# Reading an antibody interface on a RidA family protein

A glutamate on one helix is the most distinctive residue of this site, on a RidA family protein from Actinomycetes. In the starting antibody Fv, the heavy chain (HC) leans against it while the light chain (LC) offers it a salt bridge and a hydrogen bond. All structures and outcomes here come from computation, and none from measurement.

Target sequence: MAGTTSTVDGVVTHVGDAYGQTLTAFGIALDALERCGSGPSDVVQARMYVTDMALQEEVGRAHRGLFGEVRPVATMVAVAGLAHPDHLVEVELTAYRDPA

Starting Fv: VH: DVQLQESGPSLVKPSQTLSLTCSVTGDSISIGAWSWIRKFPGNRLEYMGFVYYDGDTYYNPSLKSRISITRDTSKNQYYLDLNSVTTEDTATYYCANQPGSYWGQGTLVTVSA VL: DIVLTQSPATLSVTPGNSVSLSCRASQSVGLLLHWYQQKSHESPRLLIKYAELLQSGIPSRFSGSGSGTDFTLSINSVETEDFGMYFCQQFSSKPYTFGGGTKLEIK

Here is the predicted structure of the unmutated complex.
Amino acid sequence: MAGTTSTVDGVVTHVGDAYGQTLTAFGIALDALERCGSGPSDVVQARMYVTDMALQEEVGRAHRGLFGEVRPVATMVAVAGLAHPDHLVEVELTAYRDPA
Amino acid sequence: DVQLQESGPSLVKPSQTLSLTCSVTGDSISIGAWSWIRKFPGNRLEYMGFVYYDGDTYYNPSLKSRISITRDTSKNQYYLDLNSVTTEDTATYYCANQPGSYWGQGTLVTVSA
Amino acid sequence: DIVLTQSPATLSVTPGNSVSLSCRASQSVGLLLHWYQQKSHESPRLLIKYAELLQSGIPSRFSGSGSGTDFTLSINSVETEDFGMYFCQQFSSKPYTFGGGTKLEIK
């Protein structure tokens, strides 16, 4: 049995706040996973798309707060831009719950 | 508009099995995870366990072999059985979805001789 | 089991004033902590997920902060409908556990 993540556009009210945008984006993605019966402990992969690698520390702080115990495979990639100029980060999650 | 409703007896004798039903409308129990939580006199809350969309369960070790959570997807209901109850199992019992956005109104179950 | 210790047990406040409620975990839970409100004769209501994320329909006077072991629920300008019990709940480690609660009451 496996859960499937959906791509979540980091639509955020936290302009200029990479930590707040990251937490909000992951919260939206986790809400979708929870509706499918998965939780943070079922996350096996996290991808973070940032507009500037200088944002690494704040984005990483949110990631560690949510996934520090489960430690999914994590990738952070700098991109030329995101759909909205105020978006600093976009995230994707993949979850899998091992059958009992 | 998701609604959960607990039903079952309000009085159970010691050593018997407490059996409750949660009826869910507005969402399918074949999606997500569905929990039982109880609140003791004195406002202490205990997460008893839950059943996943595929029927797998998790039980709080404090309840160990006494607890069983099952479901009937054709009725969109899930169930709590708690065996060998004592007066210490007197509590208000809630059903809830994960992560806890929707709760039933709760049902008080008294365990008394 | 992770023990969540809430303080104070009871907090008396005059409406219009602001308050902060504390939840301390016996070991780190990261950000995996929820806050619930429960008024008399009602079911718990989810206020905040992941320590900081305010839930839809919850007034903006509620906010959460903290990570690891120390968490705070803040209510700016308390209103009369805010009186009741407040519980924190962790979902970092099974079994999931609740704090003992803080009763917010009118002074």

Antibody residues carry HC or LC and are numbered sequentially along each chain; unprefixed residues belong to the target. The glutamate is Glu34. Beside it, the LC covers a largely hydrophobic surface formed by Tyr19, Leu23, Leu30, Pro40 and Leu66, while the HC follows Arg35 through Gly37 and meets Arg97. Each variant is built on the running best, initially the starting Fv, and compared with it.

## Variant 1: HC Tyr53Ile/LC Leu31Ser

HC Tyr53, in CDR-H2, rests on Cys36 and Gly37. LC Leu31, in CDR-L1, lies against Gly65 and Leu66, with a backbone hydrogen bond to Gly65. Per the model, binding after these substitutions moves sharply downward, and neither is kept.

The Fv can no longer be placed reliably, so there are no new contacts to read. Both substitutions shrink a packing side chain, and either could be responsible.

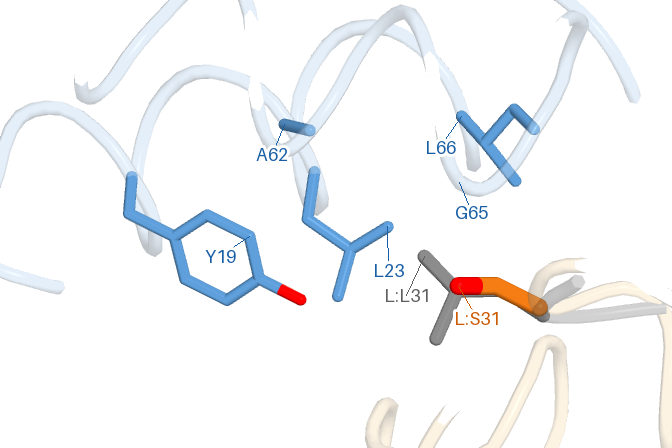
LC Leu31Ser beside Tyr19, Leu23, Gly65 and Leu66, with the old side chain gray, the new one orange and target residues blue. These views use one predicted model apiece and draw its polar contacts as dashes; only those that persist from model to model count as bonds in the text.

## Variant 2: LC Leu32Tyr

LC Leu32, also in CDR-L1, sits against Pro40 and Leu66. In this binder, tyrosine there is predicted to reduce binding greatly, so leucine stays.

No trustworthy arrangement of the complex emerges. My reading is that a space suited to leucine cannot take a longer, rigid ring.

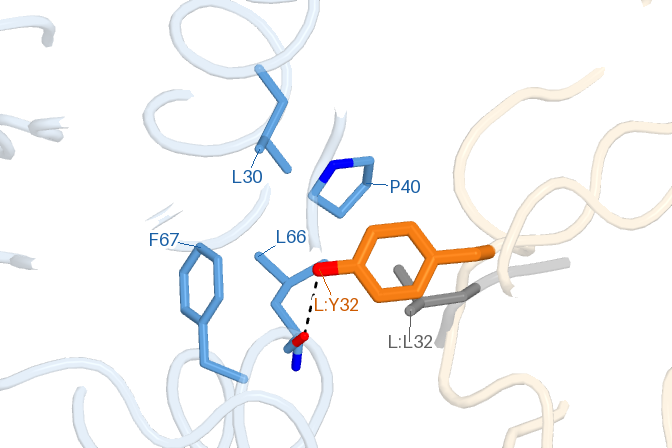
LC Leu32Tyr with Leu30, Pro40, Leu66 and Phe67.

## Variant 3: LC Leu53Gln

LC Leu53, in CDR-L2, makes a hydrophobic contact with Leu23. Where glutamine replaces it, predicted affinity falls steeply, and the substitution is dropped.

The docking becomes uncertain. A polar amide is probably a poor partner for Leu23, whose side chain offers no hydrogen bond to repay the loss of water.

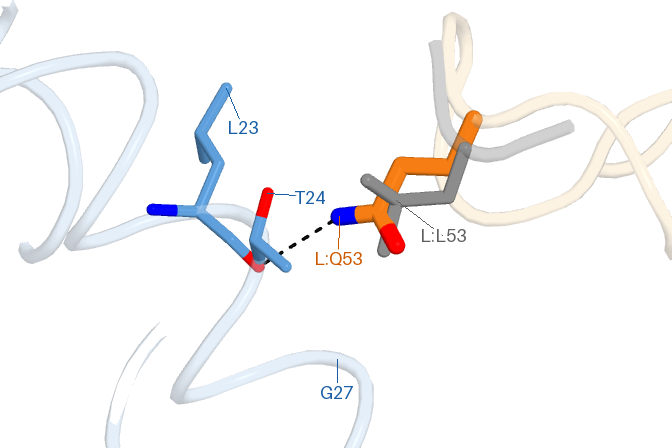
LC Leu53Gln near Leu23, Thr24 and Gly27.

## Variant 4: HC Gly32Gln/HC Tyr53Phe

HC Gly32, in CDR-H1, bonds backbone to backbone with Arg35, and HC Tyr53 covers Cys36 and Gly37. The double change seems to do little to predicted binding and is not carried forward.

HC Gln32 only grazes Arg35, but HC Ala33 takes over the backbone bond. HC Phe53 stays on Cys36 and adds a main-chain hydrogen bond to it, while HC Phe50 reaches Gly37 and HC Gln98 meets Glu34. The loops appear to trade one set of contacts for an equivalent one.

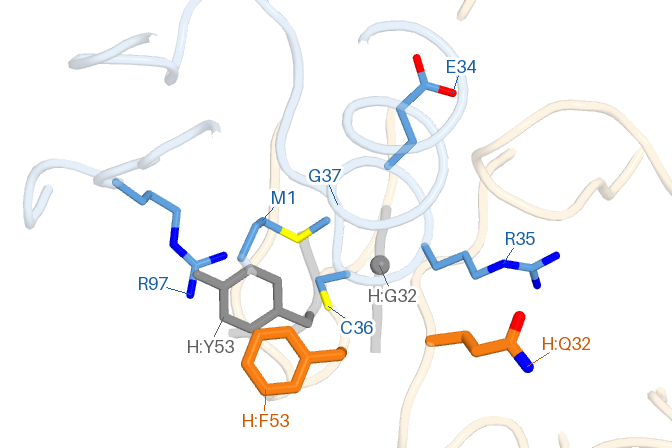
HC Gly32Gln/HC Tyr53Phe around Glu34, Arg35, Cys36, Gly37 and Arg97.

## Variant 5: LC Leu31Ile

LC Leu31, the partner of Gly65 and Leu66, becomes its isomer. In silico, this should lower affinity for the target severely, and the running best stands.

The model gives no dependable placement. Since hydrophobicity hardly changes, shape is the likely cause: a branch at the beta carbon may crowd the close backbone approach to Gly65.

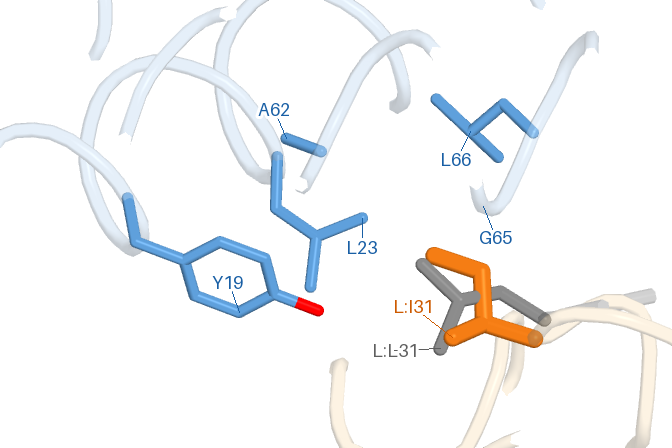
LC Leu31Ile with Tyr19, Leu23, Ala62, Gly65 and Leu66.

## Variant 6: HC Tyr52Asp/LC Lys49Arg

HC Tyr52, in CDR-H2, lies against Arg97, and the framework residue LC Lys49 forms salt bridges with Asp31 and Glu34. The computed verdict on this pair is reduced binding, and both are discarded.

The charges look complementary, yet the complex has no well-defined geometry. Aspartate removes a ring from Arg97 and adds charge beside HC Asp54 and HC Asp56, which may be costly, though the bulkier arginine could equally be at fault.

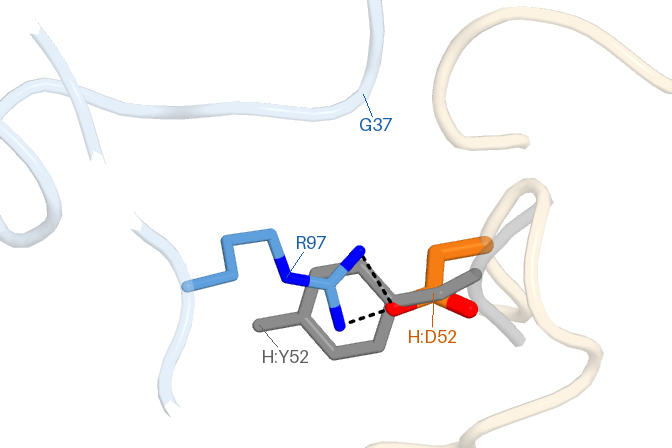
HC Tyr52Asp next to Gly37 and Arg97.

## Variant 7: HC Ile31Glu/LC Leu32Phe

HC Ile31, in CDR-H1, only brushes Arg35 and Cys36, whereas LC Leu32 is seated on Pro40 and Leu66. Per the model, binding drops far below that of the running best, which is retained.

The orientation of the Fv is unresolved. I suspect the ring at LC position 32, given the tyrosine result, but the glutamate's share cannot be separated.

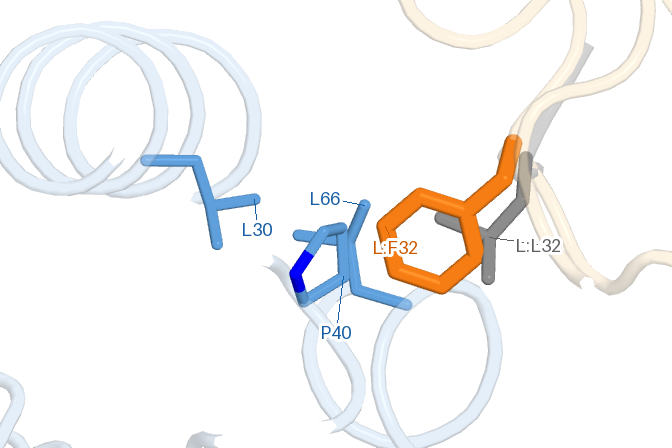
LC Leu32Phe with Leu30, Pro40 and Leu66.

## Variant 8: LC Lys49His/LC Glu52Met

LC Lys49 pairs with Asp31 and Glu34. LC Glu52, in CDR-L2, hydrogen bonds to Tyr19 and lies along it and Leu23. In this binder, the substitutions do not appreciably alter predicted binding and are left behind.

LC His49 hydrogen bonds to Asp31, and LC Met52 keeps the packing without the polar bond. LC Leu31 gains Leu23 and LC Tyr50 settles against Glu34 and Pro40, while LC Leu32 leaves Leu66. Added packing may offset the lost polar interactions.

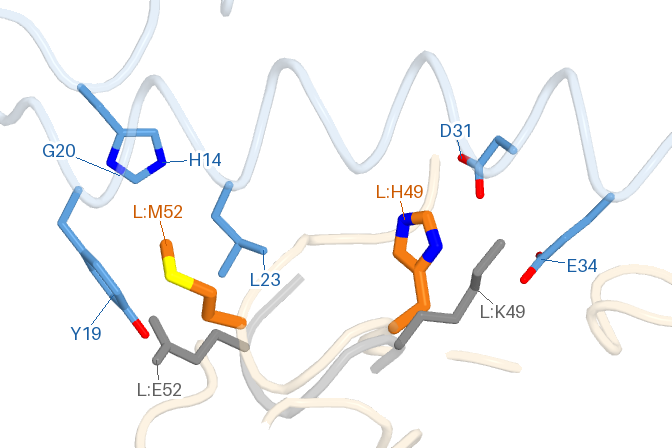
LC Lys49His/LC Glu52Met among Tyr19, Leu23, Asp31 and Glu34.

## Variant 9: LC Tyr50Phe

LC Tyr50, in CDR-L2, lays its ring on Leu30 and Leu66 and hydrogen bonds to Glu34. Removing the hydroxyl seems to hurt modelled binding, so tyrosine remains.

Phenylalanine still covers both leucines and also touches Gly27, but it cannot bond to Glu34. That points to a useful role for the hydroxyl in this background.

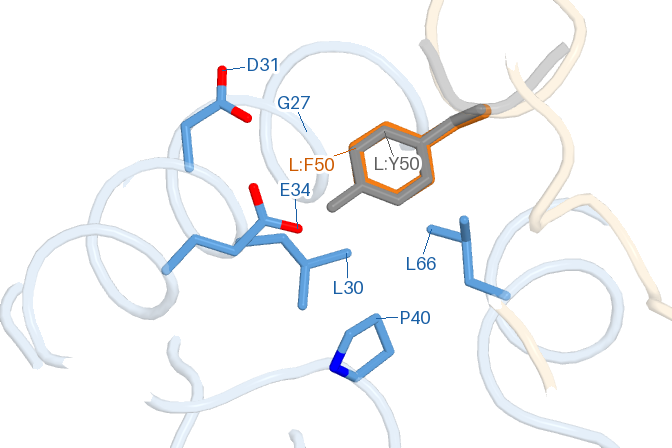
LC Tyr50Phe with Gly27, Leu30, Glu34 and Leu66.

## Variant 10: HC Tyr52His/LC Glu52Gln

HC Tyr52 rests on Arg97, while LC Glu52 engages Tyr19 and Leu23. In silico, the pair should raise affinity for the target, and this becomes the running best.

HC His52 stays against Arg97 and adds hydrogen bonds to it and to the Gly37 backbone. LC Gln52 preserves the glutamate's contacts, and LC Tyr50 picks up Pro40. The histidine's bonds are an attractive explanation, but removing a charge beside Leu23 could matter too.

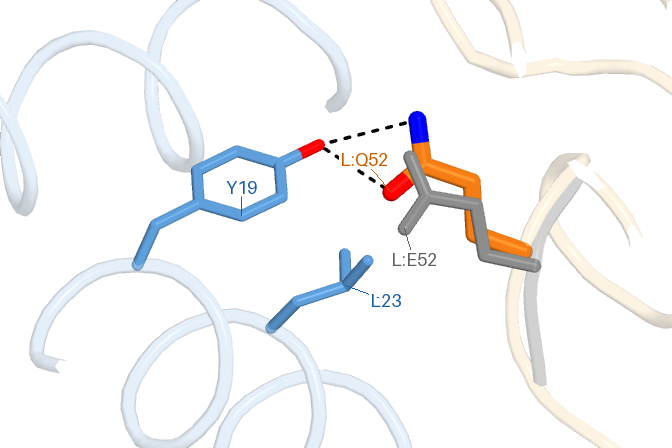
LC Glu52Gln alongside Tyr19 and Leu23.

## Variant 11: HC Ile31Val

HC Ile31 skims Arg35 and Cys36. Where it is shortened to valine, computed affinity is essentially preserved, and the running best is unchanged.

Valine makes the same glancing contacts, although LC Tyr50 loses Pro40. The missing carbon probably contributes little.

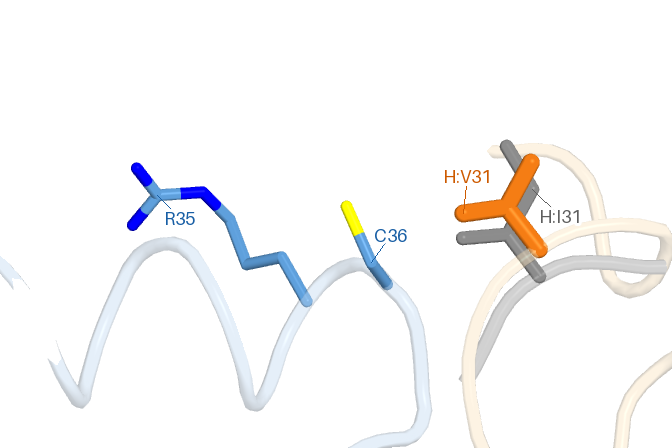
HC Ile31Val near Arg35 and Cys36.

## Variant 12: HC Gln98Arg

HC Gln98, in CDR-H3, has no consistent contact with the target in the running best. The verdict on arginine is improved predicted binding, and it is carried forward.

HC Arg98 forms a salt bridge with Glu34 and a hydrogen bond to the Gly37 backbone, and LC Leu53 gains Thr24. In exchange, LC Lys49 and LC Tyr50 lose their polar links to Glu34, and the tyrosine leaves Pro40. A long cation reaching both acid and backbone apparently outweighs those losses.

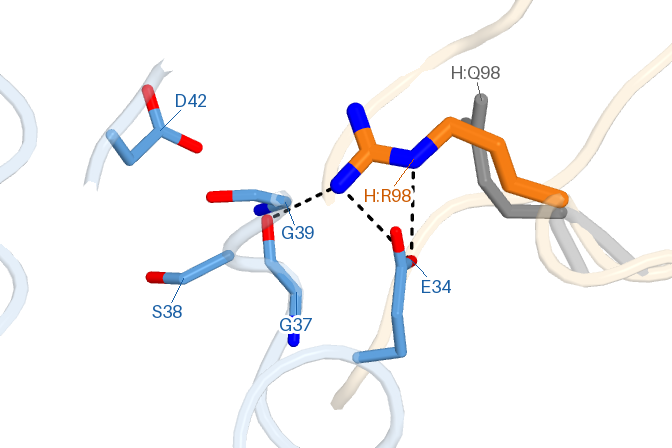
HC Gln98Arg with Glu34, Gly37, Ser38, Gly39 and Asp42.

## Variant 13: HC Pro99Tyr/LC Gln52Ile

HC Pro99, in CDR-H3, leans on Glu34. LC Gln52 hydrogen bonds to Tyr19 and lies across it and Leu23. Per the model, binding after this pair moves downward, and neither is adopted.

HC Tyr99 spreads over Glu34, Ser38, Gly39 and Pro40, but LC Ile52 holds only Leu23. Packing shifts around Gly37, Pro40 and Ala100, and HC Arg98 loses its bridge to Glu34. Giving up Tyr19 or that bridge may cost more than the ring brings.

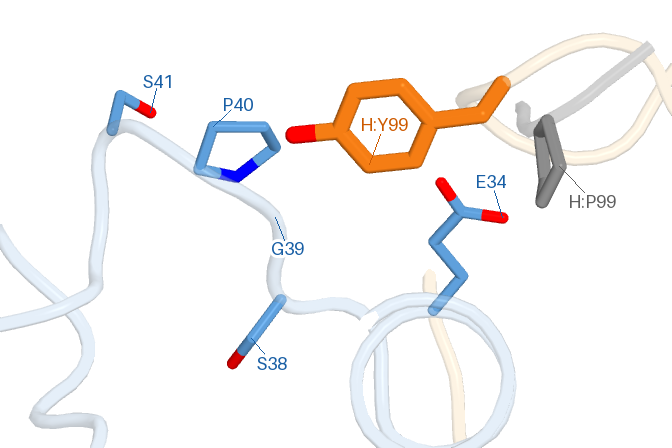
HC Pro99Tyr beside Glu34 and Ser38 through Ser41.

## Variant 14: HC Ile31Val

With HC Arg98 in place, HC Ile31 has just a faint contact with Arg35. In this binder, valine is expected to leave binding about the same, and isoleucine is retained.

Valine grazes Arg35 in the same way, as suits a position on the rim of the interface.

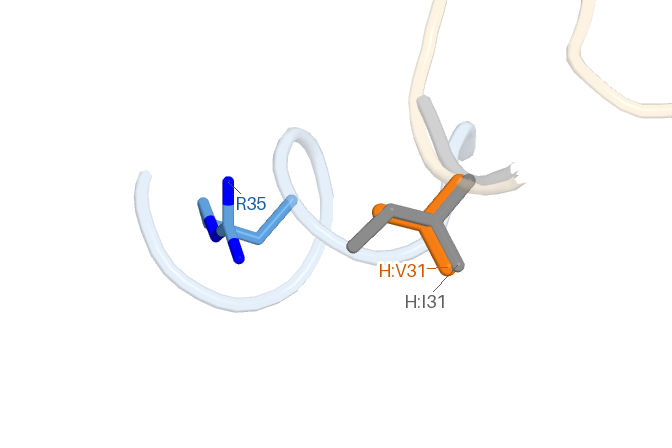
HC Ile31Val next to Arg35.

## Variant 15: LC Phe91Asn

LC Phe91, in CDR-L3, by now makes only light contact with Pro40. The change to asparagine seems to hurt predicted binding and is set aside.

LC Asn91 brushes Glu34 and Pro40. Glu34 switches its salt bridge from HC Arg98 back to LC Lys49, LC Leu32 loses Leu66, and LC Tyr50 gains Gly27. The ring may therefore act indirectly in this background, by positioning its neighbours.

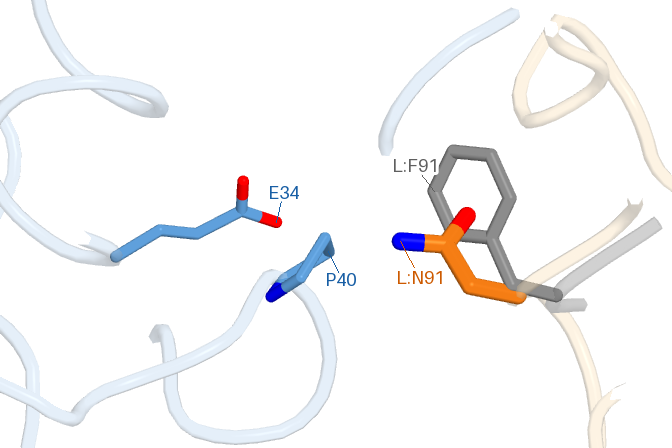
LC Phe91Asn with Glu34 and Pro40.

## Variant 16: HC Thr57Ala/HC Pro99Phe

HC Thr57, in CDR-H2, makes no lasting target contact, and HC Pro99 sits on Glu34. In silico, these substitutions should raise affinity, and both enter the running best.

HC Phe99 covers Glu34, Ser38 and Gly39, and HC Arg98 gains a salt bridge with Asp42. HC Ala57 just reaches Ala100, against which HC Tyr58 now rests. HC His52 and HC Tyr53 lose their holds on Gly37, and HC Asp56 its bridge to Arg97. Broader loop coverage plausibly helps, but tyrosine gave similar coverage in variant 13 with a different partner substitution, so the ring cannot take sole credit.

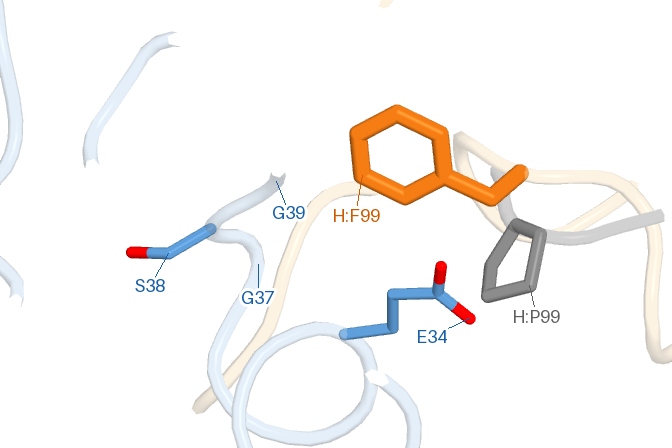
HC Pro99Phe with Glu34, Gly37, Ser38 and Gly39.

## Variant 17: HC Ile31Val/LC Phe91Asn

HC Ile31 still skims Arg35, and LC Phe91 now has no persistent target contact. The computed verdict is roughly unchanged binding, and the pair is not kept.

Valine remains marginal, asparagine finds no steady partner, and HC Phe99 adds Gly37. Perhaps the remodelled CDR-H3 no longer needs the support of LC Phe91, though the contacts do not settle this.

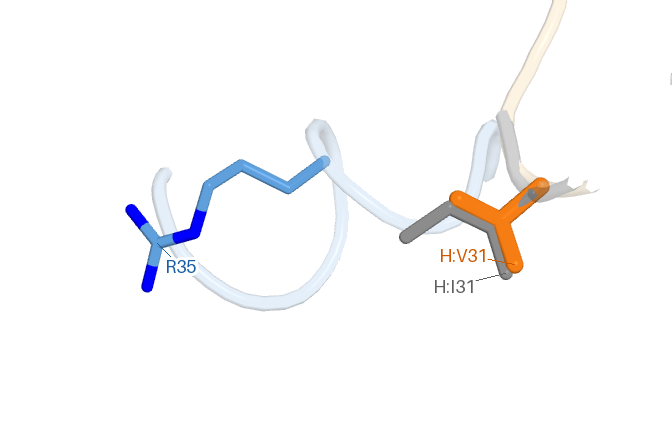
HC Ile31Val beside Arg35.

## The resulting Fv

The overall best is variant 16, which carries HC Tyr52His/Thr57Ala/Gln98Arg/Pro99Phe and LC Glu52Gln. It is predicted to bind far better than the starting Fv, and its interface is modelled with confidence.

Final Fv: VH: DVQLQESGPSLVKPSQTLSLTCSVTGDSISIGAWSWIRKFPGNRLEYMGFVHYDGDAYYNPSLKSRISITRDTSKNQYYLDLNSVTTEDTATYYCANRFGSYWGQGTLVTVSA VL: DIVLTQSPATLSVTPGNSVSLSCRASQSVGLLLHWYQQKSHESPRLLIKYAQLLQSGIPSRFSGSGSGTDFTLSINSVETEDFGMYFCQQFSSKPYTFGGGTKLEIK

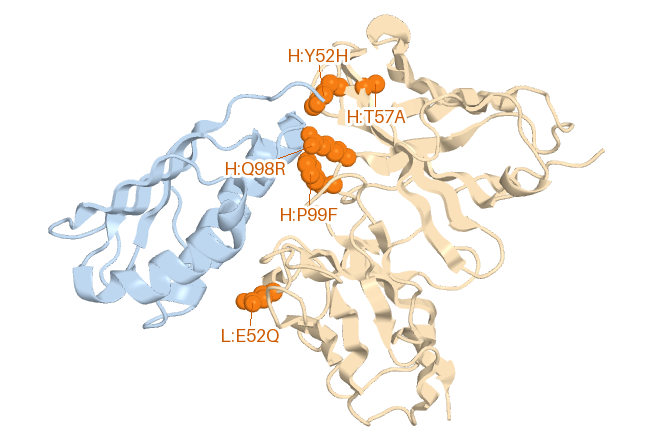
The final complex, with the target pale blue, the Fv pale orange and side chains that differ from the start as orange spheres.

## What this target wants

On the hydrophobic surface, the predictions favor leucine at LC positions 31, 32 and 53, against Gly65, Leu66, Pro40 and Leu23. They also favor LC Tyr50, which covers Leu30, Pro40 and Leu66 and again hydrogen bonds to Glu34 in the final model. LC position 52 appears to suit an unbranched side chain long enough to reach Tyr19, such as glutamine, while LC Lys49 supplies a partner for Asp31.

In CDR-H3, the predictions favor arginine at HC position 98, the only gain isolated by a single substitution, which ends up bonded to the Gly37 backbone and Asp42. With support only from paired substitutions, they also favor HC Phe99 across Glu34, Ser38 and Gly39, and HC His52 against Arg97. HC Asp54 keeps its salt bridge to that arginine, and nearby CDR-H2 residues gather around Ala100.

The predictions argue against beta branching at LC position 31, aromatic rings at LC position 32, a polar amide at LC position 53 and removal of the LC Tyr50 hydroxyl. Trimming HC Ile31 offers no predicted benefit, and whether LC Phe91 can be spared seems to depend on the residues around it.